# Antibody Fv mutations against a Chelonobacter oris racemase family protein

The target is an aspartate/glutamate racemase family protein from Chelonobacter oris, possibly a single domain of it.

Target sequence: MKTIGVIGGMSPESTALYYSKINRGVNLYLGKNHSADLLLHSVDFETIVELQKNGEWVQAGQLLAQSAVMLEKMGADGLLLAA

Starting Fv, with heavy chain (HC) and light chain (LC) each numbered sequentially: VH: QVQLQESGPGLVKPSETLSLTCTVSGGSISIRFLNWGWIRQPPGKGLEWIGSIDHSGSTNYNPSLKSRVTISVDTSKNQFSLKMNSMTAADTAVYYCARELINIDLETGELIILLAEYWGQGTLVTVSS VL: QSALTQPPSVSGAPGQRVAISCTGSSANIGAGYGVHWYQQLPRTAPKLLIYGNKYRPSGVPDRFSGSQSGTSASLVITGLQPEDEADYFCQSYDDSLKALVFGTGTKVTVL

This is the structural model for those sequences.
């Protein structure tokens, strides 16, 4: 069974839409009460926004790359960006 | 820690195609916000970025080389590759593979390739008849 | 400009201070995505030395420092050591080319 990893929080509202779309897609494909096996890391949106605004591009990129590595180590078989 | 290793022929004839592979160990090639790139250095000269590829197969190329470069990824082997057509003596260089850190500008939605974090050891490619 | 301009060489005695300039344009250094520096010891691959203008990765001594102003950047080595003899390259993202651009490189010689 595949586990879907999602990096979200940019924005929280768009992430909620991604969550619904992923689960609807899995249910449509498999039927019955199937839903996604899903890991979500929802970052603090303001943290990323402020880093970019202050020109701290590498630090912002490192936070997102660290999120991706963490989700892979936790067993995510694929990563989506909800932005 | 992630390690990268280049492999491929050290000698290429003029007009032929260079084909190099980079094998990634100690980490997955499929991680988002990380790109996988190729950079070259002619002997005794500076560094030139060739291009890079993300986990999904989306590529970015140096505009000066774009017409003859193809970068591809094989996630099942944890490898990415460079093909460069129409090689000439001017293409003689050490070729490096690298892991690149990226970001997306939240205001514009544009991809930014920031830096090369980790580099392979490099492989010399000589173009000679 | 497809490359950032650096002096071809600088030199200093052990313990001295050397500085390496890196000059670009509004499309690259001036776009504000950060200037990064790489050290290339003889016959080795480049290694990240400074990122984001001024930050050091773990393991890089504090005698290496960087700064950026406008379309230019600088790497400073204080307390110069024999092992600092290497080539040094600056690097930026060029927003016009959508590409990484490297500096022309500077050879540091320790006298």
């Amino acid at each position: 069974m595949k586990t879907i990893g999602v990096i979200g929080g940019m924005s929280p509202e768009s992430t909620a839409l991604y969550y619904s779309k992923i689960n609807r897609g899995v249910n449509l494909y498999l039927g019955k009460n199937h839903s996604a096996d899903l890991l979500l890391h929802s970052v603090d949106f303001e943290t990323i926004v402020e880093l970019q605004k202050n020109g701290e591009w590498v630090q912002a990129g490192q936070l997102l790359a660290q999120s991706a590595v963490m989700l892979e180590k936790m067993g995510a078989d694929g990563l989506l960006l909800a932005a | 820690q992630v390690q990268l290793q280049e492999s491929g022929p050290g000698l290429v004839k003029p007009s032929e195609t260079l084909s190099l592979t980079c094998t990634v160990s100690g980490g997955s090639i499929s991680i988002r916000f990380l790109n996988w790139g190729w950079i070259r250095q002619p002997p005794g000269k500076g560094l030139e970025w060739i291009g890079s590829i993300d986990h999904s197969g989306s590529t970015n190329y140096n505009p000066s080389l774009k017409s003859r470069v193809t970068i591809s990824v094989d996630t099942s082997k944890n490898q990415f590759s460079l093909k460069m057509n129409s090689m000439t003596a001017a293409d003689t260089a050490v070729y490096y593979c690298a892991r690149e850190l990226i970001n997306i500008d939240l205001e514009t939605g544009e991809l930014i390739i920031l830096l090369a974090e980790y580099w392979g050891q490099g492989t010399l490619v000589t173009v000679s008849s | 400009q497809s490359a950032l301009t650096q002096p071809p060489s600088v030199s200093g005695a052990p313990g001295q201070r050397v500085a390496i300039s890196c000059t670009g344009s509004s499309a690259n250094i001036g776009a504000g995505y950060g200037v990064h520096w790489y050290q290339q010891l003889p016959r080795t691959a480049p290694k990240l030395l400074i990122y984001g203008n001024k930050y050091r990765p773990s393991g890089v001594p504090d005698r290496f420092s960087g700064s950026q102003s406008g379309t230019s950047a600088s790497l400073v080595i204080t307390g110069l050591q024999p092992e600092d003899e290497a080539d040094y390259f600056c690097q930026s993202y060029d927003d016009s080319l959508k590409a990484l651009v490297f500096g022309t490189g500077t050879k540091v010689t320790v006298l």

All structures and effects on binding described here are computed predictions, not measurements.

## Round 1: HC D105->E, LC G32->L and LC Y33->I

HC D105 and LC Y33 pack against target W57, to which LC G32 makes a backbone hydrogen bond. With all three mutated, binding is expected to decrease relative to the starting design, which remains the working design. The variant cannot be placed reliably. Reshaping several neighbours of one tryptophan may spoil its fit.

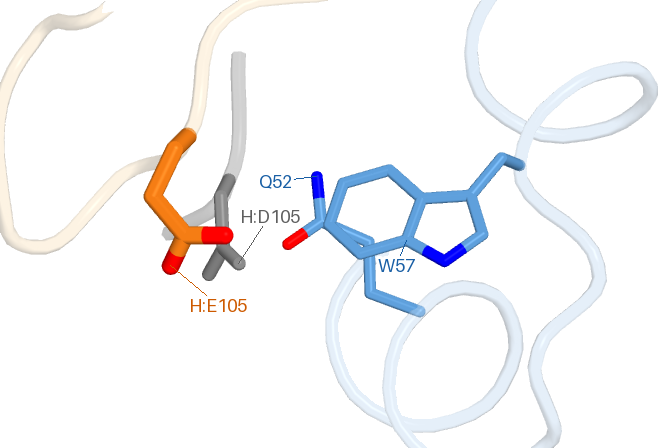
HC D105->E near target Q52 and W57, with the old side chain gray, the new one orange and target residues blue. Each close-up shows one of several predicted models, with close polar atoms joined by dashes; only those that persist from model to model count as bonds in the text.

## Round 2: HC L106->V and LC G52->L

HC L106, in CDR-H3, packs against target M10, I48, V49 and Q52 and makes a backbone hydrogen bond to Q52. LC G52 grazes target V58. The predicted interaction suffers, and both mutations are dropped. No dependable pose emerges. Valine may be too short for this hydrophobic patch, or the added LC leucine may crowd V58.

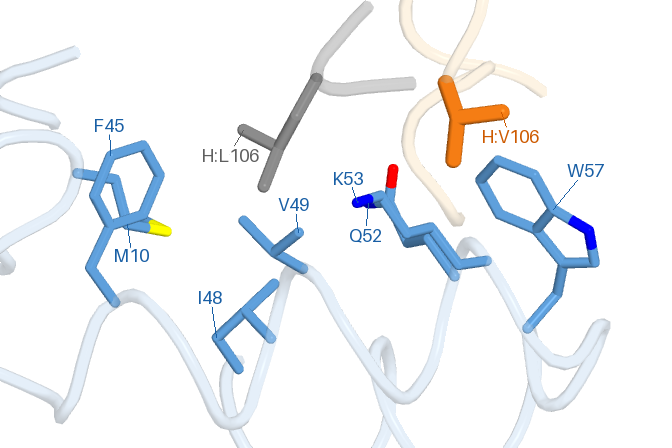
HC L106->V laid onto the earlier pose, with target M10, F45, I48, V49, Q52, K53 and W57.

## Round 3: HC R32->S, HC N35->H and HC I104->F

HC R32 lies against target strand residues L79 and L81, HC N35 has no steady contact, and HC I104 hydrogen-bonds through its backbone to target Q52. The variant's predicted affinity comes out ahead, making it the working design.

HC S32 only brushes target A68, L79 and L80, and HC H35 makes no lasting contact. HC F104 keeps the hydrogen bond and adds packing on target L81. Covering that leucine with a nonpolar side chain instead of arginine may help, although no mutation is isolated.

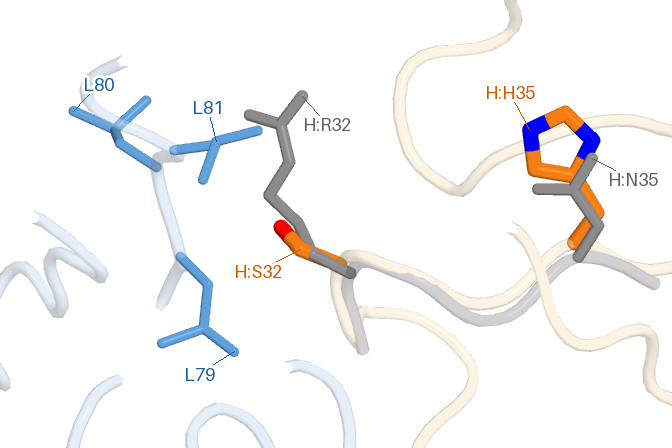
HC R32->S and N35->H with target L79, L80 and L81.

## Round 4: HC F33->I

HC F33, in CDR-H1, sits against target I7, L64, A65 and L81, where helix meets strand. Upon mutation, the complex is predicted to form about as readily, and F33 stays. Isoleucine loses I7 but keeps the other partners, suggesting that an aliphatic side chain can serve here.

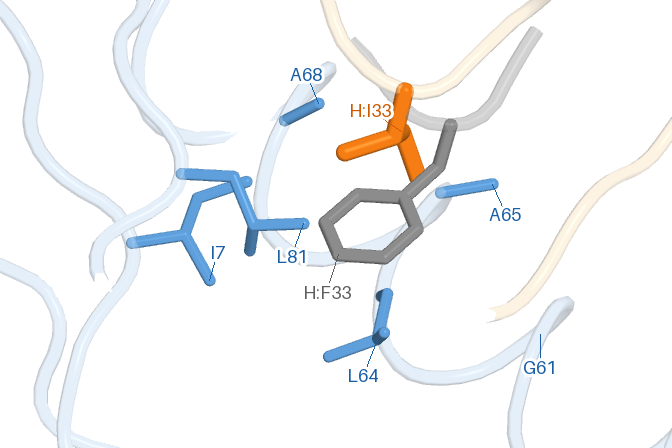
HC F33->I with target I7, G61, L64, A65, A68 and L81.

## Round 5: HC N103->Y

HC N103 packs on target W57 and hydrogen-bonds to its backbone. With tyrosine, binding is expected to decrease sharply, so the working design is unchanged. The prediction settles on no reliable pose. The ring is probably too large for the space beside W57.

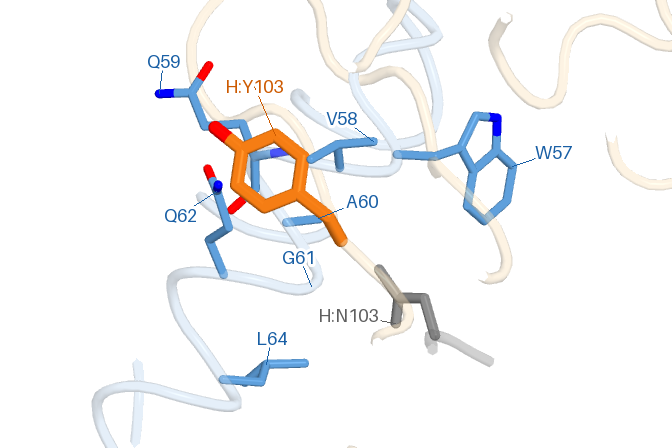
HC N103->Y laid onto the earlier pose, with target W57, V58, Q59, A60, G61, Q62 and L64.

## Round 6: HC I102->V and HC N103->S

HC I102 grazes target G61, and HC N103 holds target W57 by packing and a hydrogen bond. The modelled interaction benefits, and both mutations are carried forward.

HC V102 still grazes G61, while HC S103 gives up the hydrogen bond and lightly touches target Q52, W57, A60 and G61. HC F104 gains target A83, and HC I112 loses W57. Smaller side chains may let the loop settle better against the helix.

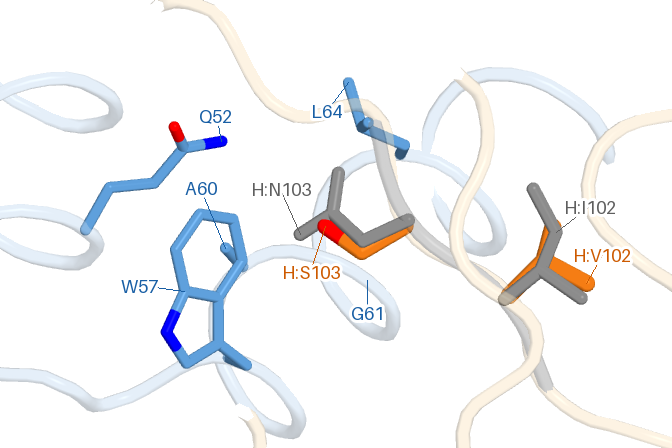
HC N103->S and I102->V with target Q52, W57, A60, G61 and L64.

## Round 7: HC L114->I

HC L114 packs on target W57 and V58. The variant's predicted affinity comes out far ahead, and it becomes the working design.

Isoleucine keeps the same partners, so local contacts do not explain the gain. Elsewhere, HC I31 trades target A68 for D77 and G78, and HC L34 gains target A65. The β-branched side chain may subtly reseat the Fv.

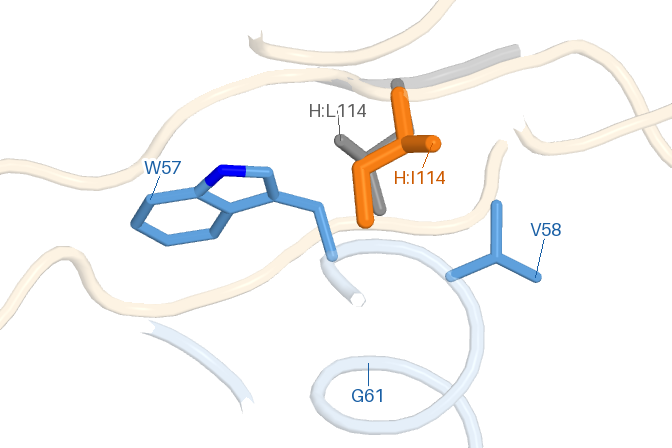
HC L114->I with target W57, V58 and G61.

## Round 8: HC I31->A, HC S103->D and HC L115->A

HC I31 packs on target E72, D77 and G78. HC S103 lightly touches target Q52, W57, A60, G61 and L64, and HC L115 grazes target V58. The complex is predicted to form much less readily, and the mutations are discarded. The pose becomes uncertain. The alanines remove nonpolar surface and aspartate may bury a charge, any of which could contribute.

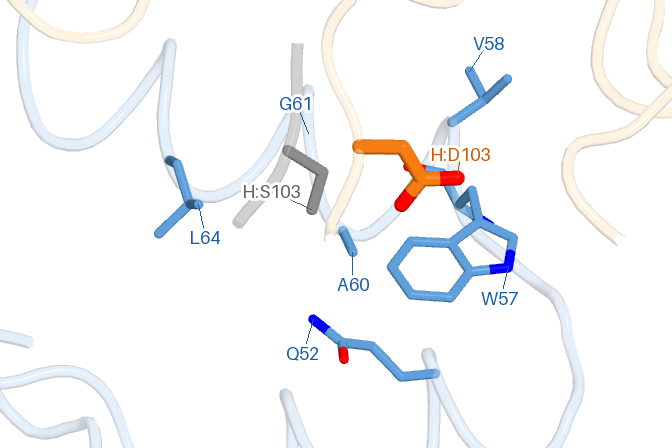
HC S103->D laid onto the earlier pose, with target Q52, W57, V58, A60, G61 and L64.

## Round 9: HC N60->K, HC L111->I and LC Y51->T

HC N60 and L111 have no steady target contact, while framework residue LC Y51 packs on target V58. Binding is expected to increase, and all three mutations enter the working design.

HC K60 and I111 stay off the interface, LC T51 only skims V58, and HC S103 now packs on target W57. These contacts offer little explanation, so the effect may be indirect.

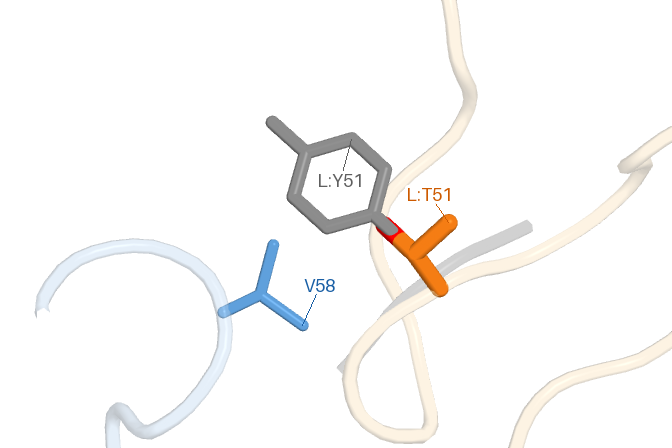
LC Y51->T beside target V58.

## Round 10: HC F33->W, LC G32->L and LC Y33->M

HC F33 packs on target I7, L64 and L81, while LC G32 hydrogen-bonds to target W57 and LC Y33 packs on it. The predicted interaction suffers greatly, and nothing is kept.

The Fv adopts a different pose, with HC W33 on target T47 and L63, LC M33 grazing target Q66, and LC L32 lacking a steady partner. Added bulk at HC 33 or LC 32 may be incompatible with the earlier arrangement.

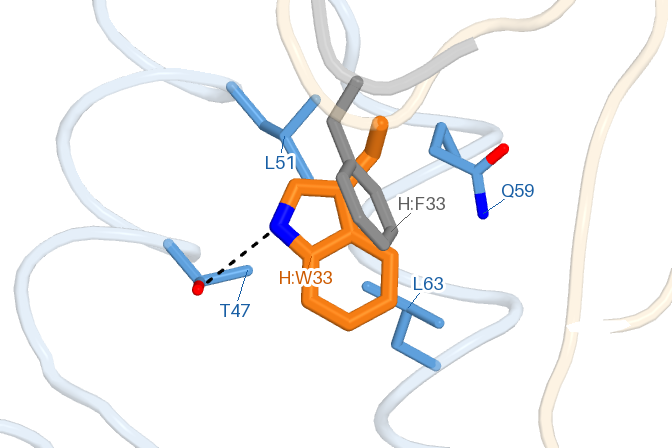
HC F33->W, with the old binder laid onto the new pose, near target T47, L51, Q59 and L63.

## Round 11: HC F33->S, HC F104->V and HC L106->E

HC F33 covers target I7, L64 and L81, HC F104 covers L81 and A83, and HC L106 covers M10, F45, I48, V49 and Q52. The last two also make backbone hydrogen bonds to Q52. Predicted affinity comes out far behind the working design, which stands. No trustworthy pose is found, plausibly because much hydrophobic packing is removed and a charge faces a nonpolar patch.

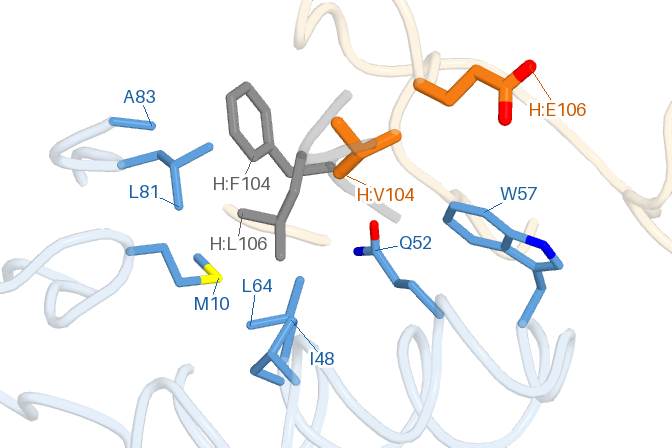
HC L106->E and F104->V laid onto the earlier pose, with target M10, I48, Q52, W57, L64, L81 and A83.

## Round 12: HC F33->V, HC H55->Y and HC V102->E

HC F33 contacts target I7, L64 and L81, and HC V102 grazes target G61. HC H55, in CDR-H2, packs on target L79 and hydrogen-bonds to its backbone. The complex is predicted to form far less readily, and the variant is set aside.

HC V33 loses L64, HC Y55 loses the hydrogen bond and only brushes L79, and HC E102 still grazes G61. HC S103 and L106 also lose target W57 and M10, respectively. Small gains elsewhere seem not to offset the loosened hold on strand and helix.

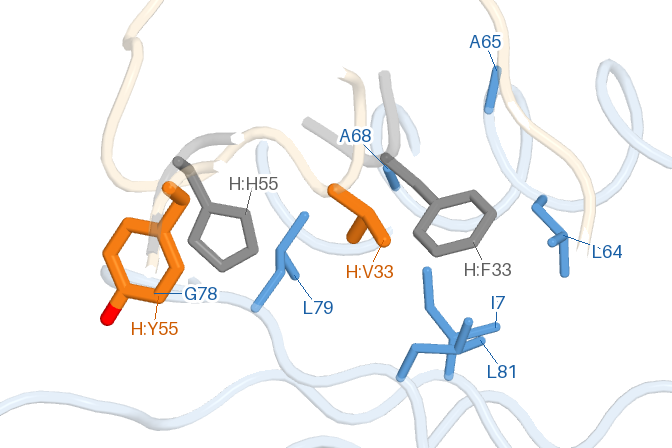
HC F33->V and H55->Y with target I7, L64, A65, A68, G78, L79 and L81.

## Round 13: HC S28->R and LC Y33->M

HC S28 grazes target E72, and LC Y33 packs on target W57. Binding is expected to stay about level, and neither mutation is adopted.

HC R28 only skims target E72, A76 and D77, apparently gaining little from the acidic residues. LC M33 still packs on W57, although LC G32 loses its hydrogen bond. This tolerance suggests that the other mutations drive the predicted loss in round 10.

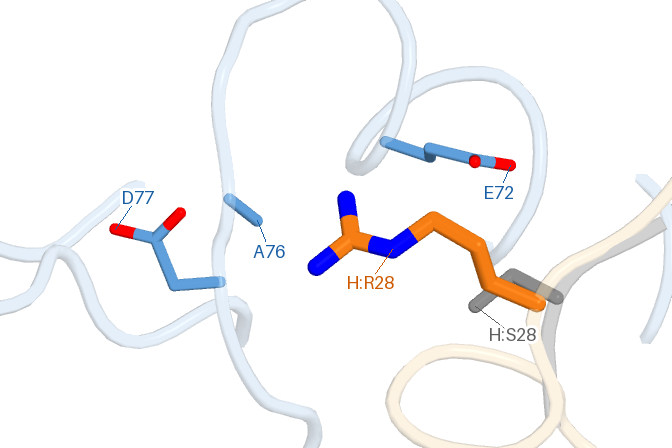
HC S28->R with target E72, A76 and D77.

## Round 14: HC I31->V, HC F33->Y and HC I114->D

HC I31 rests on target E72, D77 and G78, HC F33 on I7, L64 and L81, and HC I114 on W57 and V58. The modelled interaction suffers severely, leaving the working design as it is. The variant has no well-defined pose. Placing a carboxylate and a hydroxyl against hydrophobic surfaces is a possible cause.

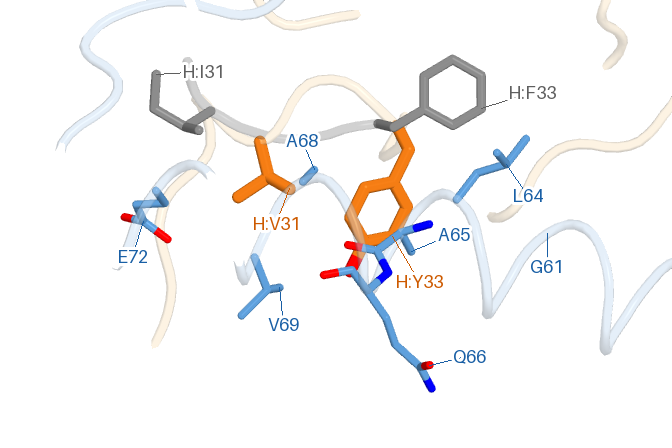
HC F33->Y and I31->V laid onto the earlier pose, with target G61, L64, A65, Q66, A68, V69 and E72.

## Round 15: HC D105->N

HC D105 packs on target W57. The variant's predicted affinity comes out about even, and aspartate is retained. Asparagine makes the same contact, suggesting that the negative charge is dispensable.

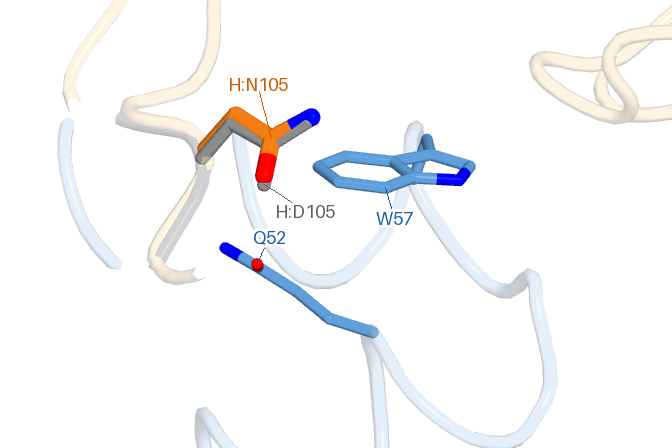
HC D105->N with target Q52 and W57.

## Round 16: HC F104->L

HC F104 packs on target L81 and A83 and makes a backbone hydrogen bond to target Q52. The complex is predicted to form about as readily, and phenylalanine stays. Leucine keeps the bond and packs on target M10 instead, so one hydrophobic contact may substitute for another.

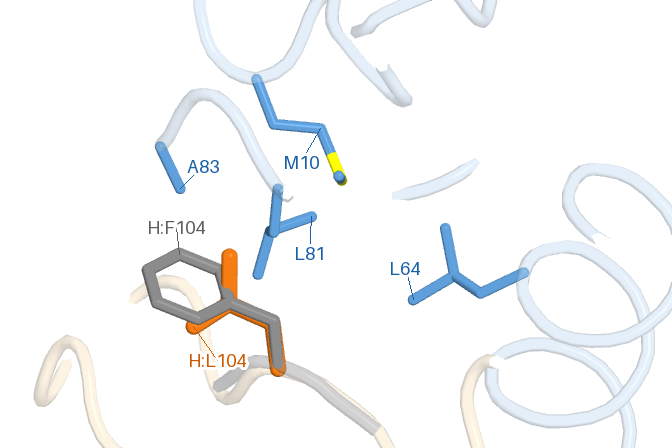
HC F104->L with target M10, L64, L81 and A83.

## Final design

The best design is that of round 9, with a confidently modelled interface and much stronger predicted binding than the start. It carries HC R32->S, N35->H, N60->K, I102->V, N103->S, I104->F, L111->I and L114->I, plus LC Y51->T.

Final sequence: VH: QVQLQESGPGLVKPSETLSLTCTVSGGSISISFLHWGWIRQPPGKGLEWIGSIDHSGSTKYNPSLKSRVTISVDTSKNQFSLKMNSMTAADTAVYYCARELVSFDLETGEIIIILAEYWGQGTLVTVSS VL: QSALTQPPSVSGAPGQRVAISCTGSSANIGAGYGVHWYQQLPRTAPKLLITGNKYRPSGVPDRFSGSQSGTSASLVITGLQPEDEADYFCQSYDDSLKALVFGTGTKVTVL

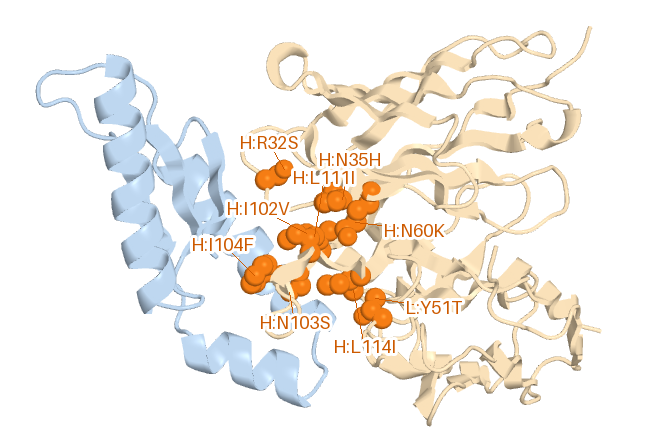
The final complex, with the target pale blue, the binder pale orange and side chains that differ from the start as orange spheres.

## What the predictions favor

The predictions favor close enclosure of target W57 and V58, with isoleucine at HC 114 giving the clearest single gain. HC S103, D105 and I112 and LC G32 and Y33 also surround W57, while HC L101 covers target V58, G61 and Q62, and LC Y55 hydrogen-bonds to target E56. HC 103 appears to need a small, neutral side chain, whereas HC 105 accepts asparagine and LC 33 methionine.

The target's hydrophobic patches favor nonpolar partners: leucine at HC 106 for M10, F45, I48 and V49, phenylalanine or isoleucine at HC 33 for L64 and L81, and phenylalanine or leucine at HC 104. The favored design also keeps the backbone hydrogen bonds from HC 104 and 106 to target Q52, HC H55 on target L79, and HC I31 against target E72, D77 and G78.

The clearest thing to avoid is a bulky ring at HC 103. Acidic residues at HC 102, 103, 106 or 114, leucine at LC 32, and much smaller, larger or more polar residues at HC 33 also accompany predicted losses, though only in combination with other mutations.